The starting design is an antibody Fv set against a type II toxin-antitoxin system toxin of the RelE/ParE family, from the DPANN group. All structures and outcomes here are computed predictions, without experimental confirmation.

Target sequence: MGVYKLIFDEVMIKQLKKIGKKTDLKNIVSKMLDKIEALGPDAGDLLDSRLKIYEMKMMHPPLRLYYKIVESKKEAYVFEYEMKTSEGKQQRTIDYIRDKMKSSES

Starting design: VH: QVQLVQSGAEVKKPGSSVKVSCKASGGSISNGNVNWVRQAPGQGLEWMGGIFTLLDKTNYAQKFQGRVTITADKSTSTAYMELSSLRSEDTAVYYCARVPGVGDRPVHGMDVWGQGTTVTVSS VL: QSVLTQPPSASGTPGQRVTISCSGSSSNIGRHWVNWYQQLPGTAPKLLIYDNNERPSGVPDRFSGSKSGTSASLAISGLQSEDEADYYCAAREGSTPQLVFGGGIKLTVL

Predicted starting complex, target first:
Amino acid sequence: MGVYKLIFDEVMIKQLKKIGKKTDLKNIVSKMLDKIEALGPDAGDLLDSRLKIYEMKMMHPPLRLYYKIVESKKEAYVFEYEMKTSEGKQQRTIDYIRDKMKSSES
Amino acid sequence: QVQLVQSGAEVKKPGSSVKVSCKASGGSISNGNVNWVRQAPGQGLEWMGGIFTLLDKTNYAQKFQGRVTITADKSTSTAYMELSSLRSEDTAVYYCARVPGVGDRPVHGMDVWGQGTTVTVSS
Amino acid sequence: QSVLTQPPSASGTPGQRVTISCSGSSSNIGRHWVNWYQQLPGTAPKLLIYDNNERPSGVPDRFSGSKSGTSASLAISGLQSEDEADYYCAAREGSTPQLVFGGGIKLTVL
Repeated sequence: MGVYKLIFDEVMIKQLKKIGKKTDLKNIVSKMLDKIEALGPDAGDLLDSRLKIYEMKMMHPPLRLYYKIVESKKEAYVFEYEMKTSEGKQQRTIDYIRDKMKSSES
Repeated sequence: QVQLVQSGAEVKKPGSSVKVSCKASGGSISNGNVNWVRQAPGQGLEWMGGIFTLLDKTNYAQKFQGRVTITADKSTSTAYMELSSLRSEDTAVYYCARVPGVGDRPVHGMDVWGQGTTVTVSS
Repeated sequence: QSVLTQPPSASGTPGQRVTISCSGSSSNIGRHWVNWYQQLPGTAPKLLIYDNNERPSGVPDRFSGSKSGTSASLAISGLQSEDEADYYCAAREGSTPQLVFGGGIKLTVL
């Protein structure tokens, strides 16, 4: 079992800078990142099989974190996290990530 | 170009503590991992621990767990390593080093090193 | 003692190719990327090779790294006198962000 290199999108970097003194949220996100590093694709659920985009979930709080795996390089590209407030909002987030990936693939 | 500048040499008595500073100039420590590595006279490199500055997440080598505390002050771009209950075998050069694992270029080595801080523990 | 094993010394003459080894286990080199550091006398270490075989900007292409199973190698072709230094391999250990170094190898250029 290999360890995956975490690479953060600029949105994720901004989110981590803004997390501030929210100790509970910092611990949750830190544990999610540890799982991605250790397990890669097995840490979350597959959202897009072509682009290899995955989702990690927590129910309380309703946190969602999105990442991509590049298995040939053992890389996990972490896009962002959000609180899931609706299916529509989540879908817009996923669509935005897909658009980013299509742009960077050209 | 980022440089890491460390505090000056220290002479300490057994049982005391030392706190070494590591300040980034020409850049910031806020987007990466700062690691602490020591080297006793005539010996090899030994990893002590590190901090992921965005989350204040620390990891310590088992050997130093309970004696080392690593912190960072993002407003001054300075990391700190404090080692307590000093013994003569803690005499070493202490280095800080950066791992740039954040952003669009994955580099997973310690690519920038401080100049080192000599800590001598003697009675 | 060092978790990663390196011979204590090696030597070569200018122009030769020298290979420096680093032996680990399935919990470190076997699953993690290997980095190499060069330490010239009296100086801080310098990153020489990262992610098994990548060279940072400014490192000559006569330095190369490789990894096979639980072992890693650093090769120096066209050996030069300024290559006389200590060389350390490094890798993560286990499933947490723990780093381990080899014991270091002193390379002498005769």

Numbering runs sequentially along each chain. Heavy-chain F52, L54 and L55, in CDR-H2, cover a hydrophobic patch around target F8 and L16, while heavy-chain D56 and K57 form salt bridges with target K26 and D34. CDR-H3 lies along the target strand from K5 to F8. Light-chain W33 rests among target lysines, and light-chain D51 and R92 pair with target K5 and E37.

## Candidate 1: heavy-chain L55H, light-chain D51T

Heavy-chain L55 lies against target L16 and S30, and light-chain D51 pairs with target K5. With histidine and threonine in their places, predicted binding worsens. No reliable pose emerges, though a more polar side chain on the hydrophobic patch and a missing charge could both contribute.

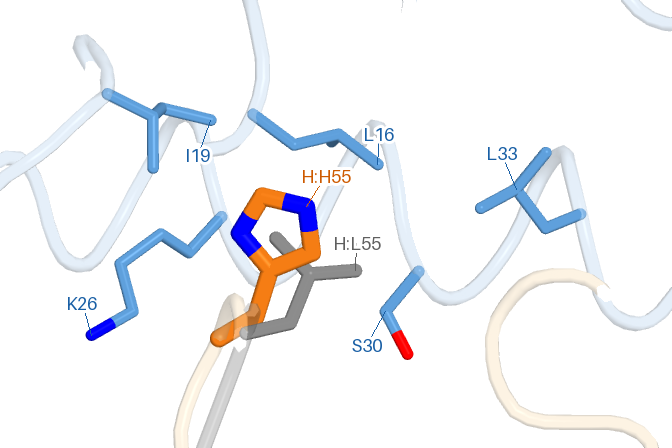
Heavy-chain L55H is overlaid on the earlier pose near target L16 and S30, with the old side chain gray, the new one orange and target residues blue. Only one of the repeated predictions is pictured each time, with dashes for its possible hydrogen bonds; only those that persist from model to model count as bonds in the text.

## Candidate 2: heavy-chain S30D/L55F

Heavy-chain S30 only grazes target K17, while heavy-chain L55 meets target L16 and S30. Compared with the best design so far, the S30D/L55F variant ranks lower for predicted binding. Its placement is uncertain, so contacts cannot explain the decline.

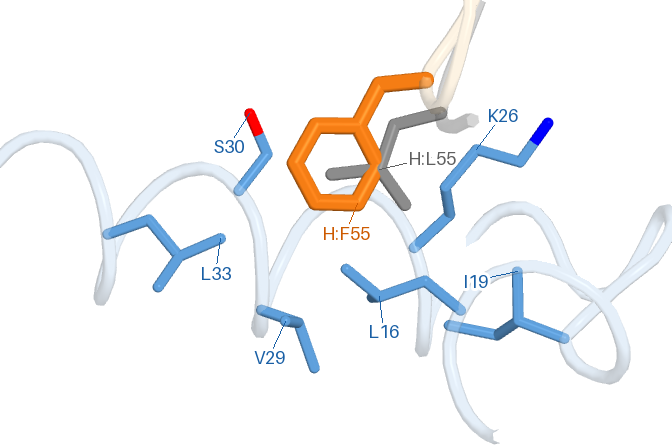
Heavy-chain L55F is shown with target L16, K26 and S30.

## Candidate 3: heavy-chain H108Y, light-chain W33Y/S95F

Heavy-chain H108 touches target K5, light-chain W33 rests on target K5, K73 and K74, and light-chain S95 has no stable partner. With all three mutated, the binder is expected to bind more weakly than the best design so far. It cannot be placed reliably, leaving the cause open.

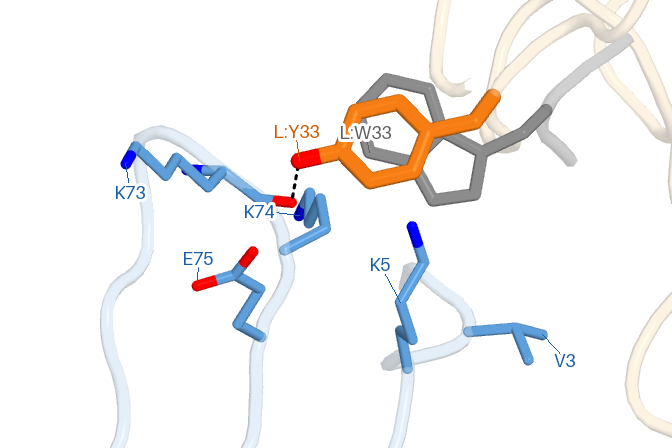
Light-chain W33Y is shown among target K5, K73 and K74.

## Candidate 4: heavy-chain S30T/L54S

Heavy-chain S30 brushes target K17, and heavy-chain L54 sits against target L16 and K17. Modelled binding with S30T/L54S worsens. The pose is unresolved, but serine plausibly offers too little nonpolar surface to replace leucine.

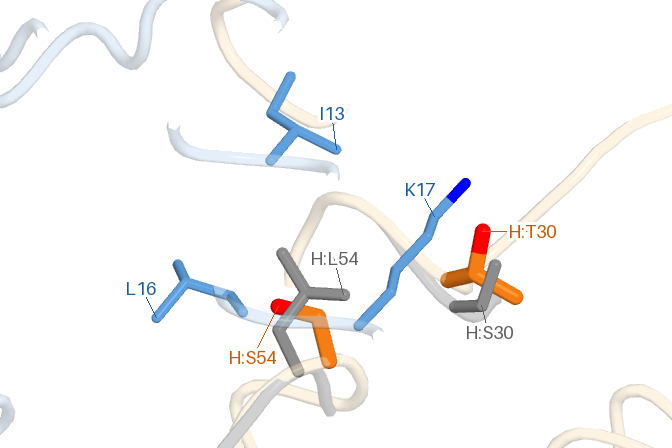
Heavy-chain S30T/L54S is overlaid on the earlier pose beside target I13, L16 and K17.

## Candidate 5: heavy-chain L55I, light-chain D51M/S95A

These mutations replace the leucine on target L16 and S30, the aspartate paired with target K5, and a serine without steady contact. The variant ranks below the best design so far for predicted binding. There is no dependable pose, although methionine cannot preserve the salt bridge. The starting design stays in place.

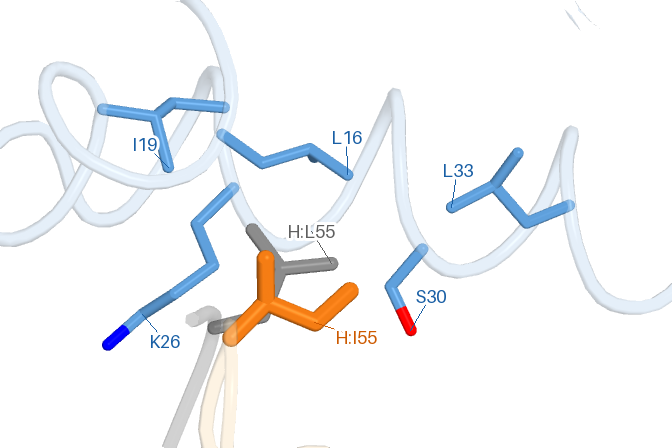
Heavy-chain L55I is shown with target L16, I19 and S30.

## Candidate 6: heavy-chain D104W, light-chain H32N

Heavy-chain D104, in CDR-H3, has no lasting contact, and light-chain H32 leans on target V3. With tryptophan and asparagine there, the binder is predicted to bind far more strongly than the best design so far. Both mutations are carried forward.

Heavy-chain W104 nestles against target L6, F8, S30 and L33 and hydrogen-bonds to target D34. Its neighbour, heavy-chain R105, gains salt bridges to target D34 and E37, while light-chain N32 only skims target V3. Tryptophan probably suits this site because its ring covers nonpolar surface between strand and helix while its NH serves an acidic rim that would repel aspartate. Neither mutation is tested alone, however.

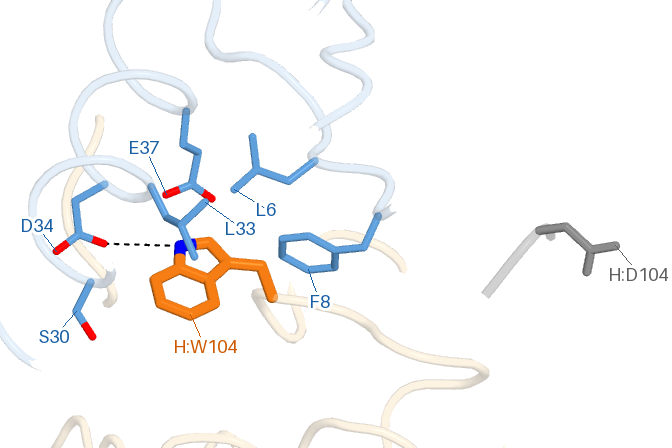
Heavy-chain D104W is shown with target L6, F8, L33 and D34, with the old binder overlaid on the new pose.

## Candidate 7: heavy-chain K57V, light-chain R92K/G94T

Heavy-chain K57 now rests on target S30, light-chain R92 lies against target E37 in a salt bridge, and light-chain G94 grazes target V3. Predicted binding with these mutations worsens sharply.

Heavy-chain V57 meets target K26, and light-chain T94 has no steady partner. Light-chain K92 keeps the bridge to target E37, but heavy-chain R105 loses its own. Weaker charge pairing along the helix's acidic side may be responsible.

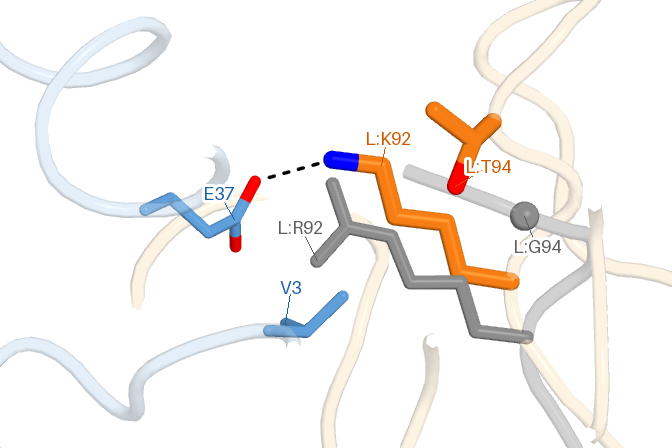
Light-chain R92K/G94T is shown with target V3 and E37.

## Candidate 8: heavy-chain G103Y, light-chain R92Y

Heavy-chain G103 makes no steady contact, whereas light-chain R92 pairs with target E37. Set against the best design so far, the double-tyrosine variant ranks higher for predicted binding, and both mutations are kept.

Heavy-chain Y103 lies across target K5 and I7. Heavy-chain V102 trades its packing on target F8 and I13 for a backbone-to-backbone hydrogen bond with F8, and heavy-chain V107 reaches target K5. Light-chain Y92 has no stable contact, so a closer fit along the strand seems to outweigh the lost salt bridge.

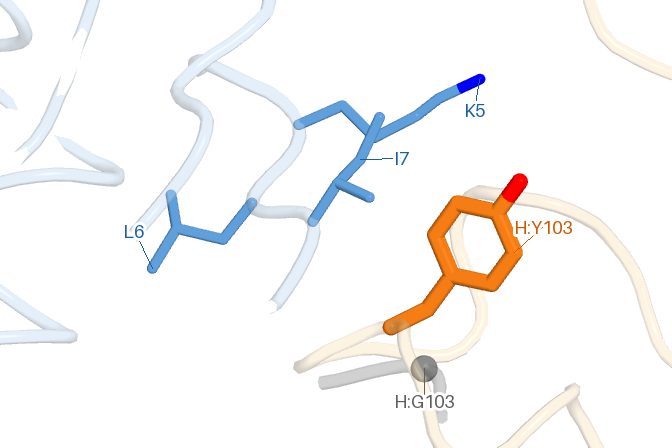
Heavy-chain G103Y is shown beside target K5, L6 and I7.

## Candidate 9: heavy-chain L55F, light-chain S95G

Heavy-chain L55 now touches target L16 and K26, and light-chain S95 brushes target V3. With both replaced, the binder is expected to bind far more weakly than the best design so far.

Heavy-chain F55 additionally reaches target I19, V29 and S30, but heavy-chain D56 loses its bridge to target K26. Light-chain G95 has no steady contact. The larger ring may displace its neighbours, which would also fit candidate 2, although neither candidate isolates it.

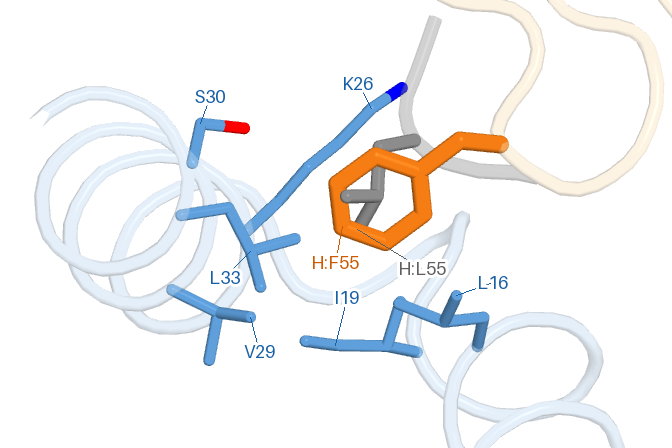
Heavy-chain L55F is shown among target L16, I19, K26, V29 and S30.

## Candidate 10: heavy-chain L54A/V102Y

Heavy-chain L54 covers target L16 and K17, and heavy-chain V102 bonds to the backbone of target F8. Computed binding with L54A/V102Y worsens.

The tyrosine keeps that bond and adds packing against target F8, E10 and I13, but the alanine scarcely reaches the helix. Heavy-chain W104 also loses its hydrogen bond to target D34. These losses apparently exceed the gains.

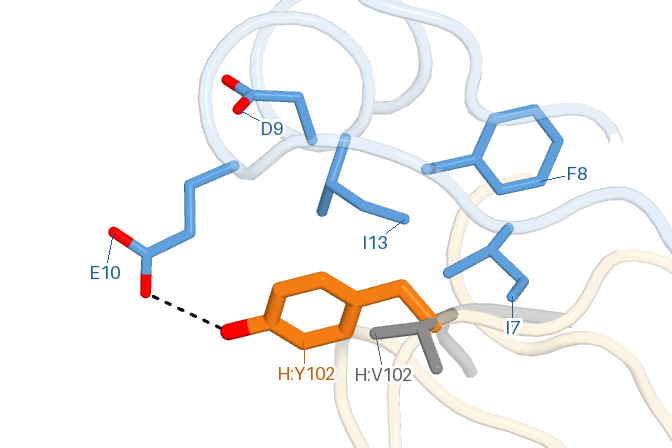
Heavy-chain V102Y is shown with target F8, E10 and I13.

## Candidate 11: heavy-chain G101D/V102P

Heavy-chain G101 lightly touches target F8 and I13, beside the backbone bond from heavy-chain V102 to target F8. Compared with the best design so far, the G101D/V102P variant ranks lower for predicted binding.

Proline retains the bond, aspartate finds no stable partner, and heavy-chain W104 switches its hydrogen bond from target D34 to E37. Removing glycine and adding proline may restrict the loop and shift the tryptophan.

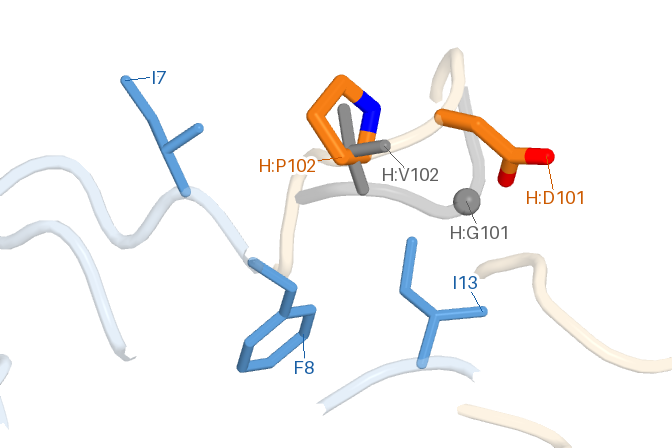
Heavy-chain G101D/V102P is shown with target I7, F8 and I13.

## Candidate 12: heavy-chain N31D/R105Y/V107S

In the heavy chain, N31 grazes target K17, R105 bridges target D34 and E37, and V107 rests on target K5. The triple mutant is predicted to bind more weakly than the best design so far.

The aspartate pairs with target K17, the tyrosine meets target V3 and E37, and the serine still touches target K5. The new salt bridge probably cannot repay the loss of the arginine's bridges and of the hydrogen bonds to target F8 and D34.

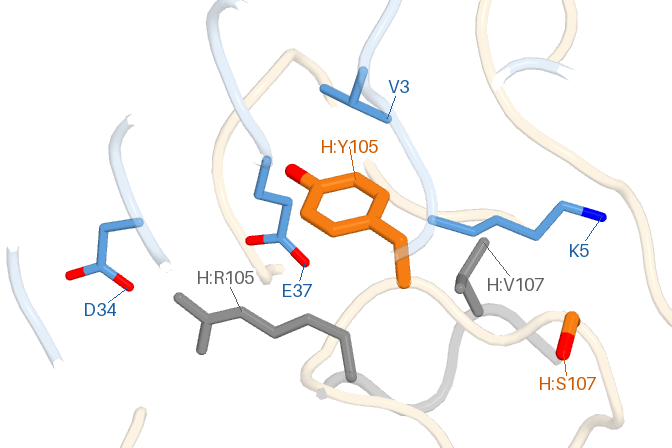
Heavy-chain R105Y/V107S is shown with target V3, K5, D34 and E37.

## Candidate 13: heavy-chain R105Y/V107S

The same mutations replace the arginine at target D34 and E37 and the valine on target K5, this time with heavy-chain N31 intact. Predicted binding with R105Y/V107S worsens.

The new residues make the same contacts as in candidate 12. The backbone bond to target F8 again disappears, and heavy-chain Y103 moves from target K5 and I7 to L6. The pair is thus unfavorable without N31D, perhaps because the arginine's charge helps position the whole loop.

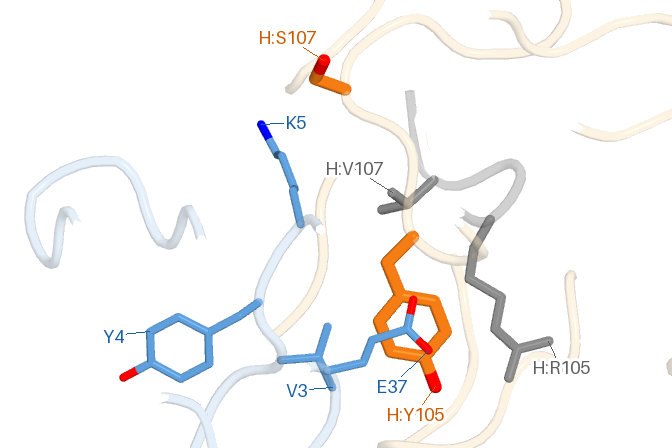
Heavy-chain R105Y/V107S is shown near target V3, K5 and E37, with the old binder overlaid on the new pose.

## Candidate 14: heavy-chain L54Q/Y103V

Heavy-chain L54 sits on target L16 and K17, and heavy-chain Y103 on target K5 and I7. Against the best design so far, the L54Q/Y103V variant ranks far lower for predicted binding.

Glutamine keeps the leucine's partners, but valine only skims the strand, and heavy-chain W104 loses its bond to target D34. Poorer coverage of the strand and a polar amide beside target L16 are both plausible costs.

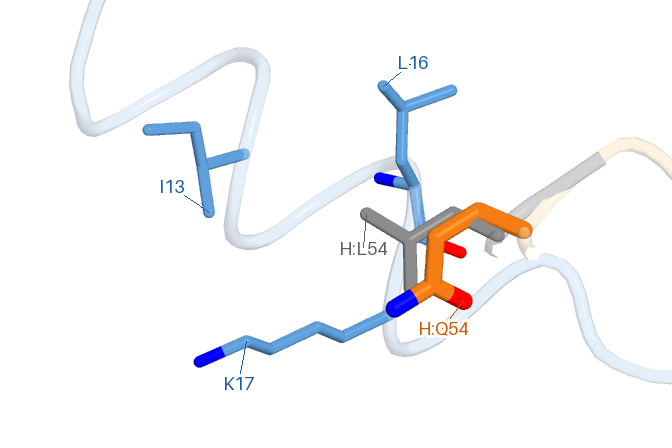
Heavy-chain L54Q is shown with target I13, L16 and K17.

## Candidate 15: light-chain R31F/W33G

Light-chain R31 touches target M1 and G2, while light-chain W33 spans target V3, Y4, K5 and K74. With R31F/W33G, the binder is expected to bind about as strongly as the best design so far, and the mutations are not kept.

Glycine gives up the tryptophan's contacts, and light-chain D51 loses its bridge to target K5. The phenylalanine settles on target V3 and K74, so one aromatic ring may partly stand in for another.

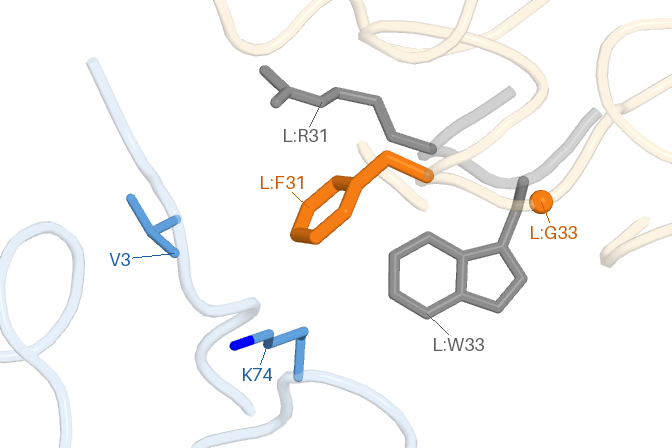
Light-chain R31F/W33G is shown near target V3 and K74, with the old binder overlaid on the new pose.

## Candidate 16: light-chain G30D/R31T/N32V

In CDR-L1, light-chain G30 has no steady partner, light-chain R31 touches target M1 and G2, and light-chain N32 hydrogen-bonds to the backbone of target V3. Predicted binding with G30D/R31T/N32V improves, and all three mutations are kept.

The aspartate makes no stable contact, while the threonine and valine merely brush target G2 and V3, respectively. Light-chain Y92 gains a hydrogen bond to target E37. These contacts do not readily explain the gain, though a less positive loop might suit the nearby target lysines.

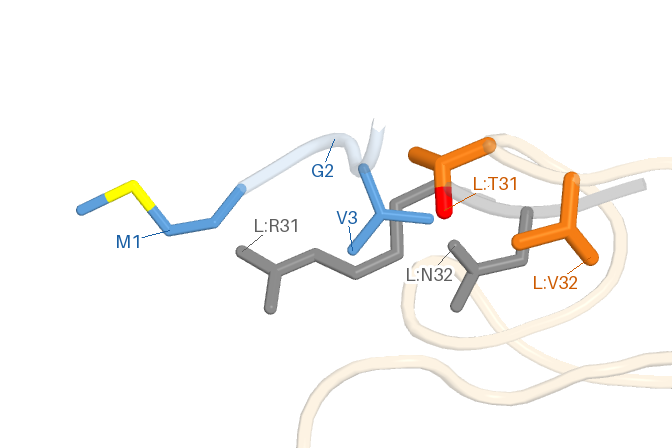
Light-chain R31T/N32V is shown with target M1, G2 and V3.

## The resulting design

Candidate 16 is the best overall, with a confidently modelled interface and predicted binding far above the start. It carries heavy-chain G103Y/D104W and light-chain G30D/R31T/H32V/R92Y.

Final design: VH: QVQLVQSGAEVKKPGSSVKVSCKASGGSISNGNVNWVRQAPGQGLEWMGGIFTLLDKTNYAQKFQGRVTITADKSTSTAYMELSSLRSEDTAVYYCARVPGVYWRPVHGMDVWGQGTTVTVSS VL: QSVLTQPPSASGTPGQRVTISCSGSSSNIDTVWVNWYQQLPGTAPKLLIYDNNERPSGVPDRFSGSKSGTSASLAISGLQSEDEADYYCAAYEGSTPQLVFGGGIKLTVL

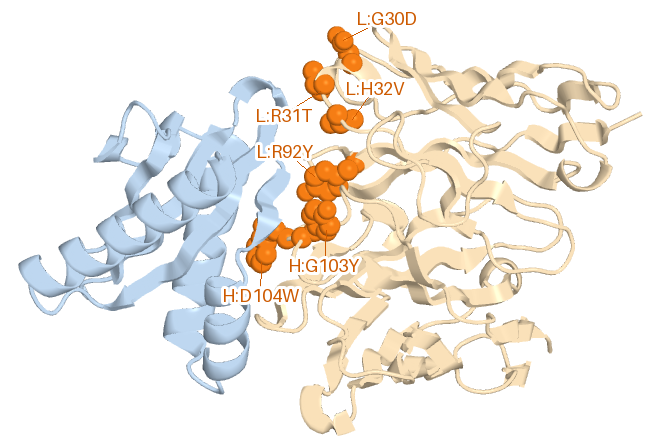
The whole final complex shows the target in pale blue and the binder in pale orange, with side chains that differ from the start as orange spheres.

The predictions favor a CDR-H3 that joins the target's strand to its adjacent helix. In the heavy chain, this means a backbone bond from position 102 to target F8, tyrosine at 103 over target K5 and I7, tryptophan at 104 among target L6, F8 and L33, and arginine at 105 facing target D34 and E37. In CDR-H2, they favor heavy-chain F52, L54 and L55 around target L16, flanked by an acid at 56 for target K26 and a base at 57 for target D34.

The light chain appears more adaptable. An aromatic ring near target V3 and K74 can come from light-chain position 33 or, apparently, 31, and the salt bridges from light-chain positions 51 and 92 can be given up in some combinations.

Because the mutations come in groups, the cautions are inferences. The predictions argue against small or polar residues at heavy-chain 54, a change of shape at heavy-chain 55, a stiffer CDR-H3, a small side chain at heavy-chain 103 and loss of the charge at heavy-chain 105. Extra contacts tend not to help predicted binding when they unsettle the hydrogen bonds and salt bridges of these two heavy-chain loops.